# Mutating a nanobody against a YlbF family regulator

The target, a YlbF family regulator from Eubacteriales: MSALDKAFEMCIELGKIVAQTEEYKRFKESEYKLLHDEEARSLIENLQVLQMENQKKKLAGLEPTKEEEDKLKDMEKLALQNPLVKVSHYSNTKFHELMKTISSKIKEGITSCEK

The starting binder, a 126-residue nanobody: EVQLVESGGGLVQAGDSLRLSCTASGRIPSGRAVAWFRQAPGKEREFVSVIAWGTRPTDYADSVRGRFSISADSAKNTVYLQMNSLKPEDTAVYYCAVLSVAAYFGRPSEDYVDHWGQGTQVTVSS

Folding the sequences together gives this model.
Amino acid sequence: MSALDKAFEMCIELGKIVAQTEEYKRFKESEYKLLHDEEARSLIENLQVLQMENQKKKLAGLEPTKEEEDKLKDMEKLALQNPLVKVSHYSNTKFHELMKTISSKIKEGITSCEK
Amino acid sequence: EVQLVESGGGLVQAGDSLRLSCTASGRIPSGRAVAWFRQAPGKEREFVSVIAWGTRPTDYADSVRGRFSISADSAKNTVYLQMNSLKPEDTAVYYCAVLSVAAYFGRPSEDYVDHWGQGTQVTVSS
Repeated sequence: MSALDKAFEMCIELGKIVAQTEEYKRFKESEYKLLHDEEARSLIENLQVLQMENQKKKLAGLEPTKEEEDKLKDMEKLALQNPLVKVSHYSNTKFHELMKTISSKIKEGITSCEK
Repeated sequence: EVQLVESGGGLVQAGDSLRLSCTASGRIPSGRAVAWFRQAPGKEREFVSVIAWGTRPTDYADSVRGRFSISADSAKNTVYLQMNSLKPEDTAVYYCAVLSVAAYFGRPSEDYVDHWGQGTQVTVSS
């Protein structure tokens, strides 16, 4: 078995361990609850529409008006007042931080082979 | 759990068109988005296009805007990427992805991918 094959096997085993962390479980549970609540899901869908419309204007060399920027900020604020959206956002952030820490540990292992 | 299967890749000439399909094995919740990413040889995987599953707004990377079009057929659980005016620099493995809802705060990146497909090769010769 090549070193590359072994590395891939170890990554899969690492992934299985990550799936048992509280960070992963809370992320998945919070996302499930959000998507199965009509009010929370509707807030997310509305936010997606506004964000994509503002992004299209910037790429076309236009700037959103102050009114359009304010509408997006208001929708973001409203969405985060919903408890399910807030928990899902926080849990996703914590899981993302965990994944970045794992990547950092892999880099640490690579550099440990240098003298 | 959702499984994604891409199809429609192949070898084409510059200027040709190609249509990719991505079929999901299970229901995609309306609060999710589906995206295409691509990875060219020797490069990092990059965003290509996204569609919000329930509401249908779309977005594109600058390099493909005006040439590529993303669409969805909810009855078939399928997302399509129509690729027109193909260039050699479009050569890549194309991946379909379902995004987590956290992606709604920014341009989709692979950091927010919940599920990946296995990829389909697109090769554009000059």

The site is helical. It mixes nonpolar target residues such as F27, L35, I44, L47 and M52 with polar ones such as E31, E45, Q48 and Q51, and all three binder CDR loops reach it. Numbering is sequential along each chain and follows no antibody scheme.

Every structure and binding effect here is computed; none is measured. Each step applies one or more mutations to the parent sequence, the best binder design so far.

## 1. T58→W

Is T58→W, in CDR2, harmful or helpful?

Prediction: Harmful, apparently, so the parent sequence stays. Binder T58 has a backbone hydrogen bond with target K56. The tryptophan variant cannot be placed reliably on the target, so contacts do not explain the decline.

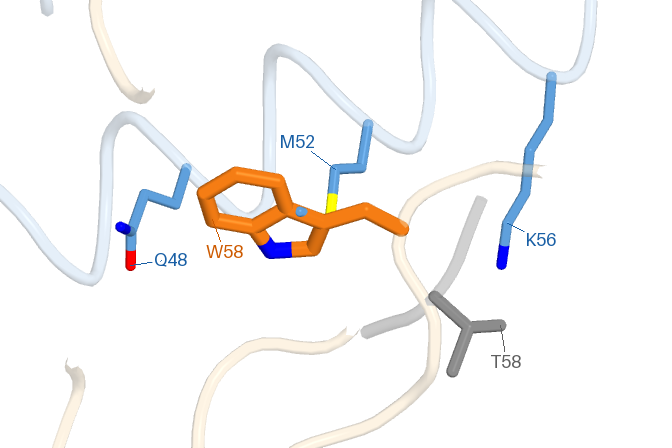
T58→W overlaid on the parent's pose near target Q48, M52 and K56, with the old side chain gray, the new one orange and target residues blue. The close-ups each come from a single predicted structure, whose polar contacts are dashed; only those that persist from model to model count as bonds in the text.

## 2. R32→P

Claim: the R32→P variant and the parent sequence bind about equally. True or false?

Prediction: False; the variant binds worse and is discarded. In CDR1, R32 forms a salt bridge with target E31 and rests against L35. Proline removes the charge and restricts the backbone. Either could matter, but the variant's position is uncertain.

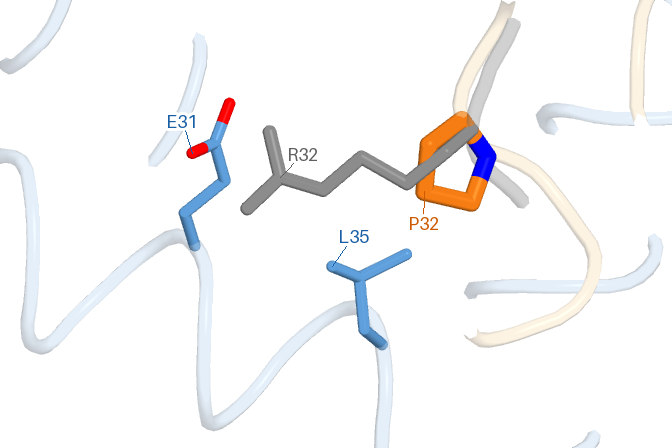
R32→P overlaid on the parent's pose, beside target E31 and L35.

## 3. T58→W, V101→P and Y104→N

Would dropping the combination of T58→W, V101→P and Y104→N mean missing a better binder?

Prediction: No, drop it; binding declines. In the parent's CDR3, V101 has a backbone hydrogen bond with target E31, and Y104 lies against target I44 and Q48. Proline lacks an amide hydrogen and might break that bond. With no dependable structure, and T58→W already unfavorable alone, the cause stays open.

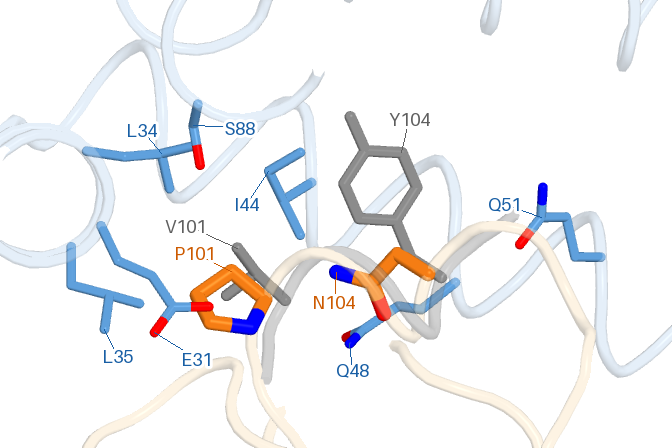
V101→P and Y104→N overlaid on the parent's pose, with target E31, L34, L35, I44, Q48, Q51 and S88.

## 4. T58→W and D114→A

How do T58→W and D114→A together affect affinity?

Prediction: Affinity decreases, and the pair is discarded. In CDR3, D114 forms a salt bridge with target K28 but also sits near the like-charged target E31. Alanine would remove both attraction and repulsion. The variant has no clear binding arrangement, and the decline could come from the tryptophan alone.

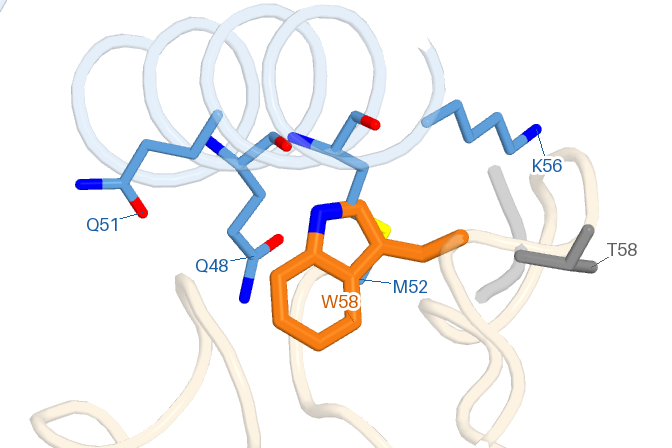
T58→W overlaid on the parent's pose, with target Q48, Q51, M52 and K56.

## 5. A33→S and D114→A

Is pairing A33→S with D114→A harmful or helpful?

Prediction: Helpful, apparently, and both enter the parent sequence. In CDR1, A33 has no steady contact, whereas serine hydrogen-bonds to target Q48. Binder A114 only grazes target K28 and E31, giving up the salt bridge but perhaps relieving repulsion. Binder R32 also gains a backbone hydrogen bond with target Q48, and binder F105 reaches target E76. This step cannot divide the credit.

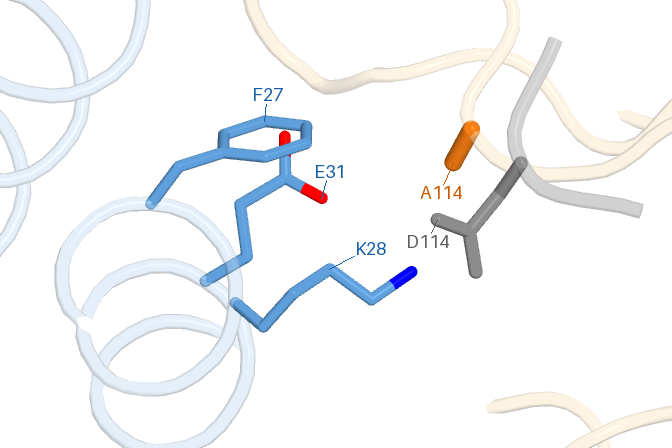
D114→A beside target F27, K28 and E31.

## 6. R56→L, T58→W and Y104→N

Claim: a variant with R56→L, T58→W and Y104→N binds about as well as the parent sequence. True or false?

Prediction: False; it binds better, and all three are carried forward. In CDR2, L56 brushes target V49 and M52, where arginine has no lasting contact. Binder W58 lies against target Q51 and M52, replacing threonine's backbone bond with target K56. In CDR3, the smaller N104 loses tyrosine's contact with target I44, keeps L47 and Q48, and adds hydrogen bonds to Q51.

Elsewhere, binder F105 gains target I44 and A79, and binder S30 loses its bond to target R41. Target Q48 now bonds with binder G31 instead of R32 and S33. Both T58→W and Y104→N appear in earlier losing variants, so their value may depend on the surrounding sequence.

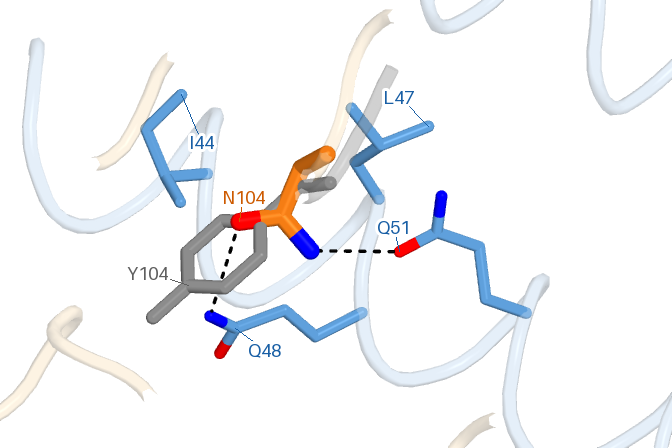
Y104→N among target I44, L47, Q48 and Q51.

## 7. N104→I

Would leaving out N104→I mean missing a better binder?

Prediction: No, leave it out; binding declines sharply. Isoleucine still touches target L47 and Q48 and keeps the backbone bond with Q51, but the side-chain hydrogen bonds to those glutamines disappear. Binder W58 also loses target Q51. This suggests that nonpolar contact here is a poor substitute for pairing amide with amide.

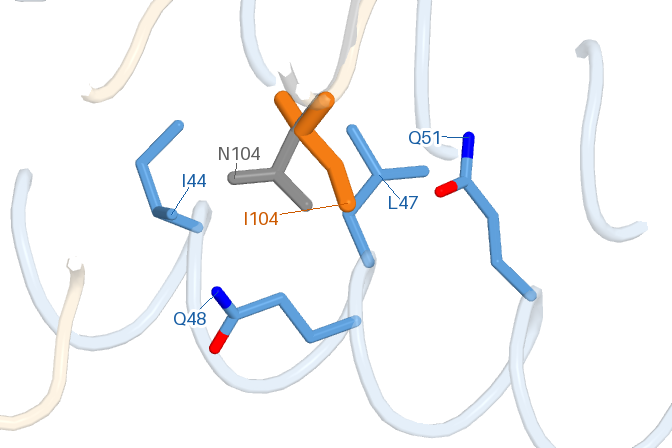
N104→I among target I44, L47, Q48 and Q51.

## 8. A114→D

What does the reversal A114→D do to affinity?

Prediction: Affinity decreases greatly, so alanine stays. In the parent, A114 now rests on target F27. Aspartate puts a charge back near that ring and the acidic target E31, a plausible cost, although the variant cannot be positioned with confidence. This single change shows that alanine is favored over aspartate in this background.

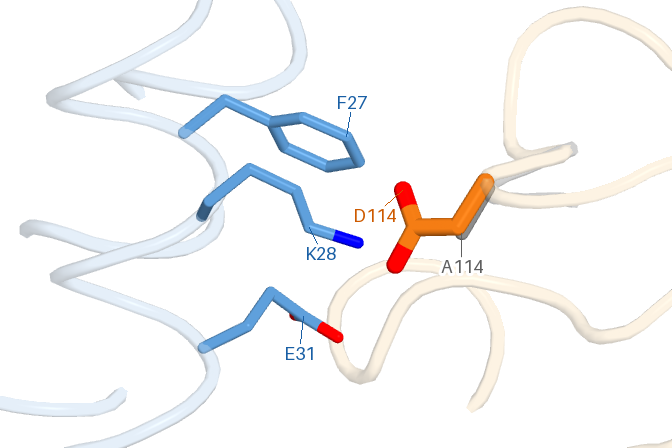
A114→D overlaid on the parent's pose, with target F27, K28 and E31.

## 9. P29→G and N104→D

Are P29→G and N104→D together harmful or helpful?

Prediction: Very harmful, apparently, and neither is kept. In CDR1, P29 leans on target L35, and glycine would remove its ring and loosen the loop. At binder position 104, aspartate lacks the side-chain hydrogen-bond donor that asparagine offers target Q48 and Q51. Either loss could matter; no trustworthy complex emerges.

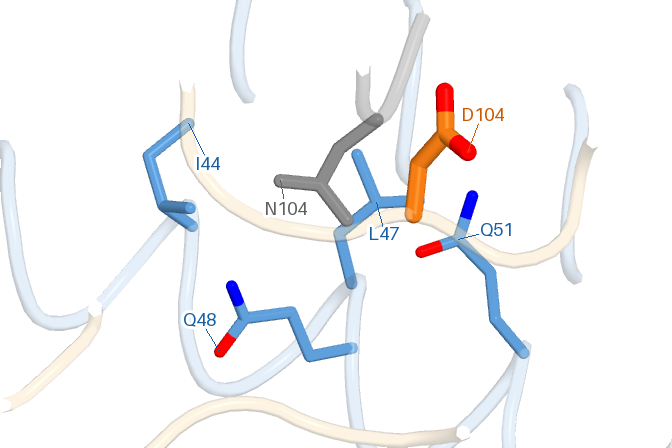
N104→D overlaid on the parent's pose, with target I44, L47, Q48 and Q51.

## 10. L56→G

Claim: the L56→G variant and the parent sequence bind about equally. True or false?

Prediction: False; the variant binds far better and becomes the parent sequence. Leucine only skims target V49 and M52, and glycine only skims M52. The neighboring binder T55, however, gains contact with target Q48 and V49. Glycine's small size or backbone freedom may let CDR2 settle against the helix.

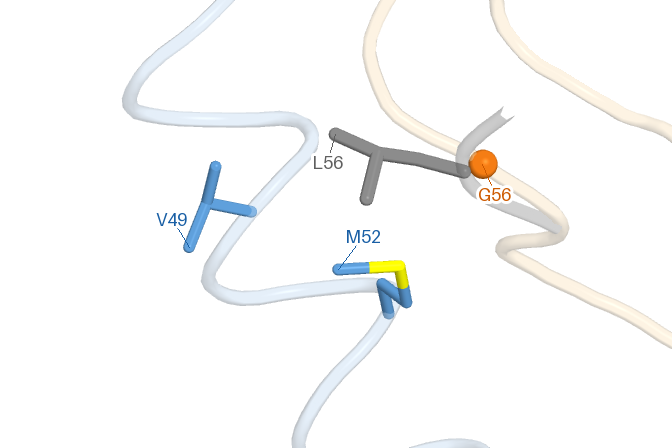
L56→G near target V49 and M52.

## 11. T55→I and F105→Y

Would skipping the variant with T55→I and F105→Y mean missing a better binder?

Prediction: No, skip it; binding falls steeply. In the parent, T55 of CDR2 meets target Q48, V49 and M52, while F105 of CDR3 nestles among target I44, L47, E76, A79, L80, V85 and H89. That largely nonpolar pocket may not accept tyrosine's hydroxyl. The variant's placement is unreliable, however, and neither mutation is isolated.

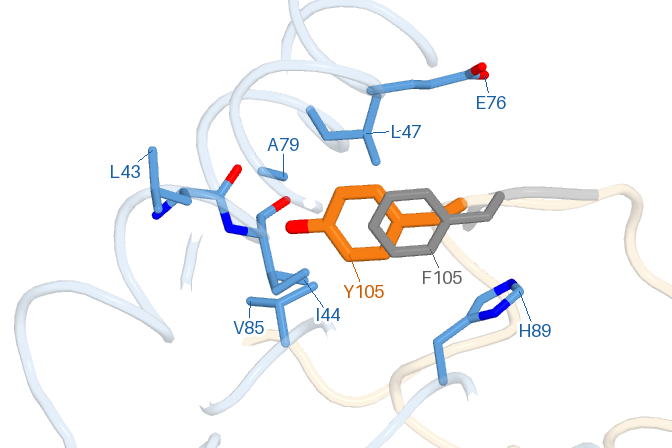
F105→Y overlaid on the parent's pose, with target L43, I44, L47, E76, A79, V85 and H89.

## 12. S30→Q, G56→D and D111→N

How does affinity respond to S30→Q, G56→D and D111→N?

Prediction: It decreases greatly, so the parent sequence stands. In CDR1, Q30 touches target E45 without serine's hydrogen bond. Binder D56 gains a salt bridge with target K56 and presses on M52. In CDR3, N111 trades packing against target H96 for backbone bonds with N92 and H96.

Binder Y60 also reaches target L59, but binder T55 loses target Q48, V49 and M52. The new contacts seemingly fail to offset the losses.

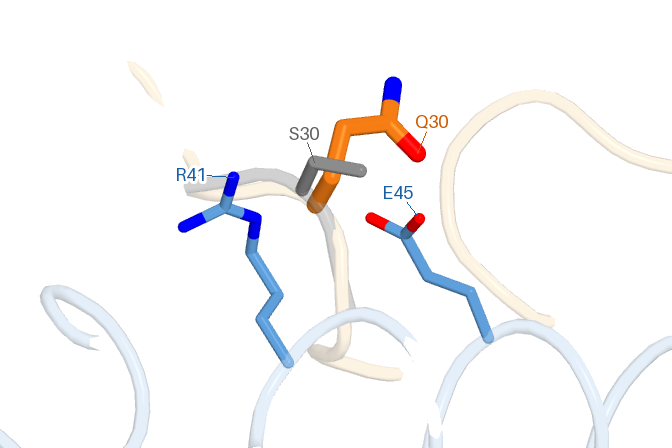
S30→Q near target R41 and E45.

## 13. S30→T, T55→V and D59→N

Is the combination of S30→T, T55→V and D59→N harmful or helpful?

Prediction: Very harmful, apparently, and it is set aside. In the parent, S30 hydrogen-bonds to target E45, binder T55 sits against target Q48, V49 and M52, and D59 of CDR2 just reaches target Q55. The changes are chemically modest, yet they yield no convincing complex. The contacts do not explain so large a drop.

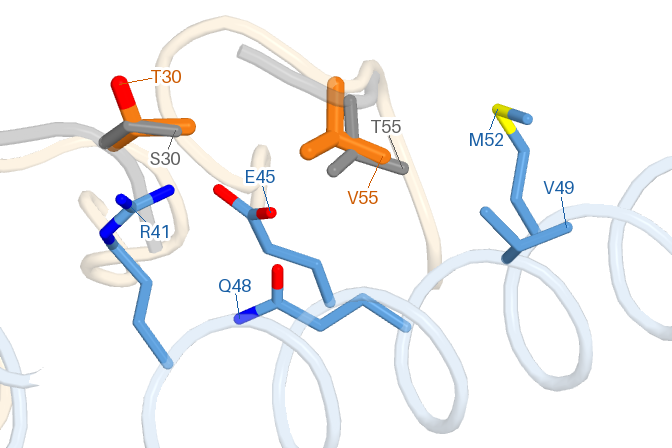
T55→V and S30→T overlaid on the parent's pose, with target R41, E45, Q48, V49 and M52.

## 14. P57→R and D111→L

Claim: P57→R with D111→L leaves binding about unchanged. True or false?

Prediction: False; the variant binds far worse and is dropped. In CDR2, P57 hardly meets target M52, whereas arginine lies along Q48, Q51 and M52 and hydrogen-bonds to Q51. Binder L111 keeps aspartate's contact with target H96.

Other binder residues pick up target E45, L59 and H89, but binder T55 loses target V49 and M52, and binder W58 loses target Q51. Arginine may displace its neighbors, though leucine could share the blame.

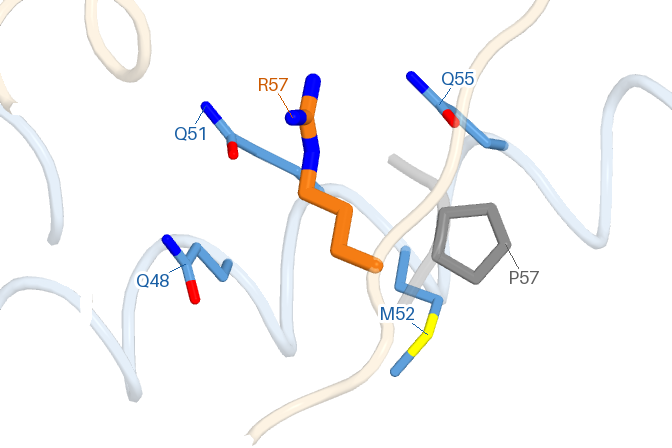
P57→R beside target Q48, Q51, M52 and Q55.

## 15. R107→K

Would dropping R107→K mean missing a better binder?

Prediction: No, it binds about the same, and arginine stays. Neither side chain at this CDR3 position holds a steady contact with the target in this background. Both are positive, so little change seems reasonable.

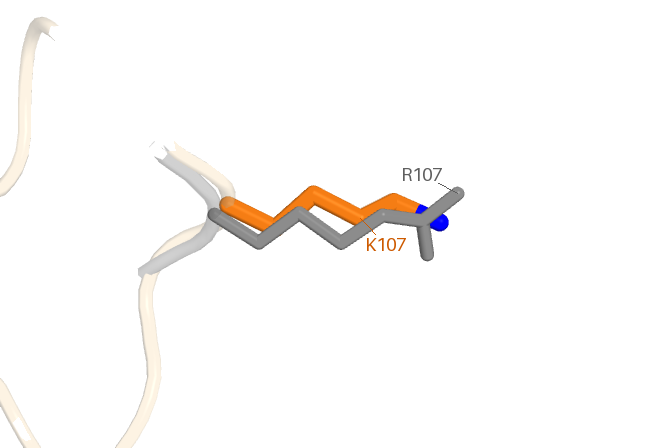
R107→K, with no target residue close enough to be drawn.

## 16. R32→Y, T55→G and W58→T

What is the effect of R32→Y, T55→G and W58→T on affinity?

Prediction: Affinity decreases greatly, and none is retained. Tyrosine cannot reproduce the salt bridge from binder R32 to target E31. The smaller CDR2 residues would offer less surface to target Q48, V49, Q51 and M52. These costs are inferred from the parent, since the variant's binding geometry is unresolved.

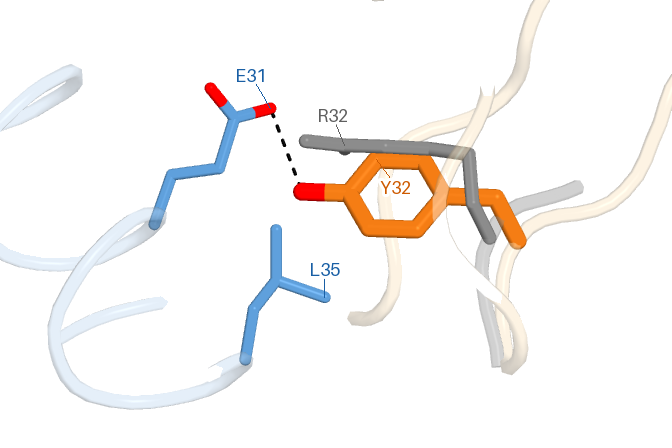
R32→Y near target E31 and L35.

## 17. T55→I and V101→I

Are T55→I and V101→I together harmful or helpful?

Prediction: Neither, apparently, so the parent sequence is unchanged. Binder I55 keeps target Q48, V49 and M52 and adds E45. Binder I101 matches valine's contacts with target E31, L34, L35 and I44, while binder R32 loses target L35. Tolerance of I55 here points toward F105→Y as the problem in step 11, without proving it.

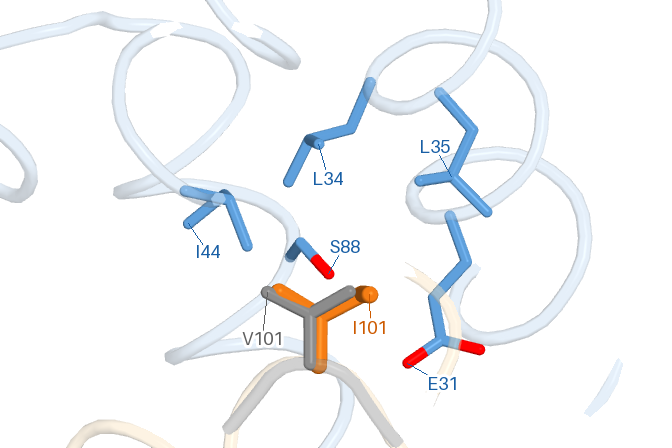
V101→I among target E31, L34, L35, I44 and S88.

## 18. S33→N and D111→P

Claim: a variant with S33→N and D111→P binds about as well as the parent sequence. True or false?

Prediction: False; it binds far worse and is discarded. In the parent, S33 lightly touches target Q48, and binder D111 rests on target H96. Asparagine might crowd CDR1, or proline might distort CDR3, but the modelled complex is too uncertain to say.

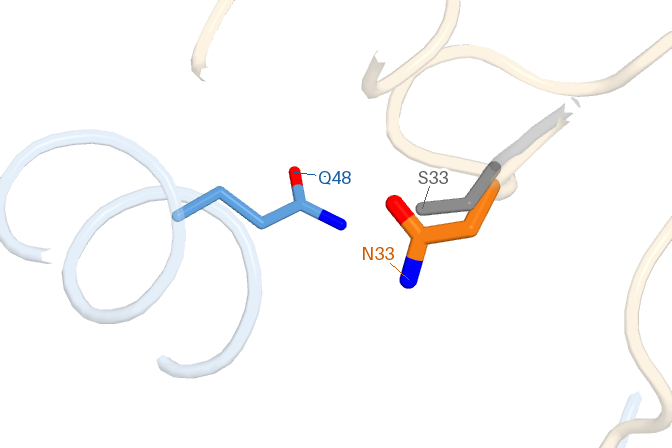
S33→N overlaid on the parent's pose, beside target Q48.

## Which design comes out best?

The design from step 10 is predicted to bind far better than the start, with a confidently modelled interface. Its net mutations are A33→S, R56→G, T58→W, Y104→N and D114→A.

Its sequence: EVQLVESGGGLVQAGDSLRLSCTASGRIPSGRSVAWFRQAPGKEREFVSVIAWGTGPWDYADSVRGRFSISADSAKNTVYLQMNSLKPEDTAVYYCAVLSVAANFGRPSEDYVAHWGQGTQVTVSS

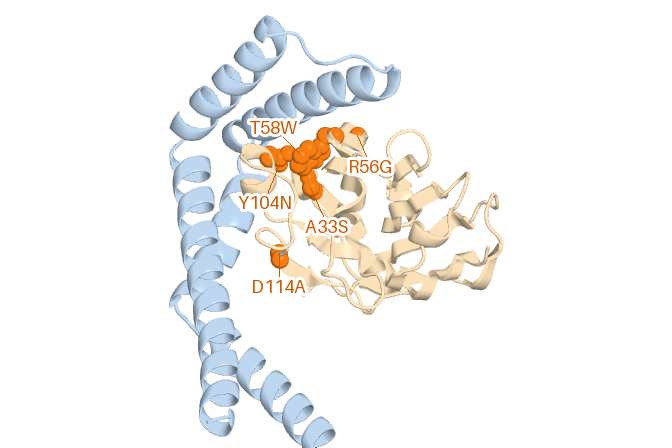
The whole final complex, with the target pale blue, the binder pale orange and side chains that differ from the start as orange spheres.

## What does this target want from a binder?

In CDR3, the predictions favor nonpolar anchors on either side of a hydrogen-bonding amide. Binder V101, or apparently isoleucine, covers target L34, L35 and I44, and binder F105 fills the pocket around target L47, L80 and H89. Between them, N104 bonds with target Q48 and Q51. Small, uncharged alanine suits binder position 114, beside target F27.

In CDR2, they favor glycine at 56, with T55 and W58 lying along the target helix from Q48 to M52. In CDR1, the favored design keeps P29 against target L35, S30 bonded to target E45 and R32 paired with target E31.

The clearest things to avoid, each predicted to weaken binding on its own, are proline at binder position 32, isoleucine at 104 and aspartate at 114. Tyrosine at 105 is suspect, as are larger residues at 56 or 57 that gain contacts while their neighbors lose them. Context also matters: W58 belongs to the best predicted interface, yet is disfavored when added alone to the starting nanobody.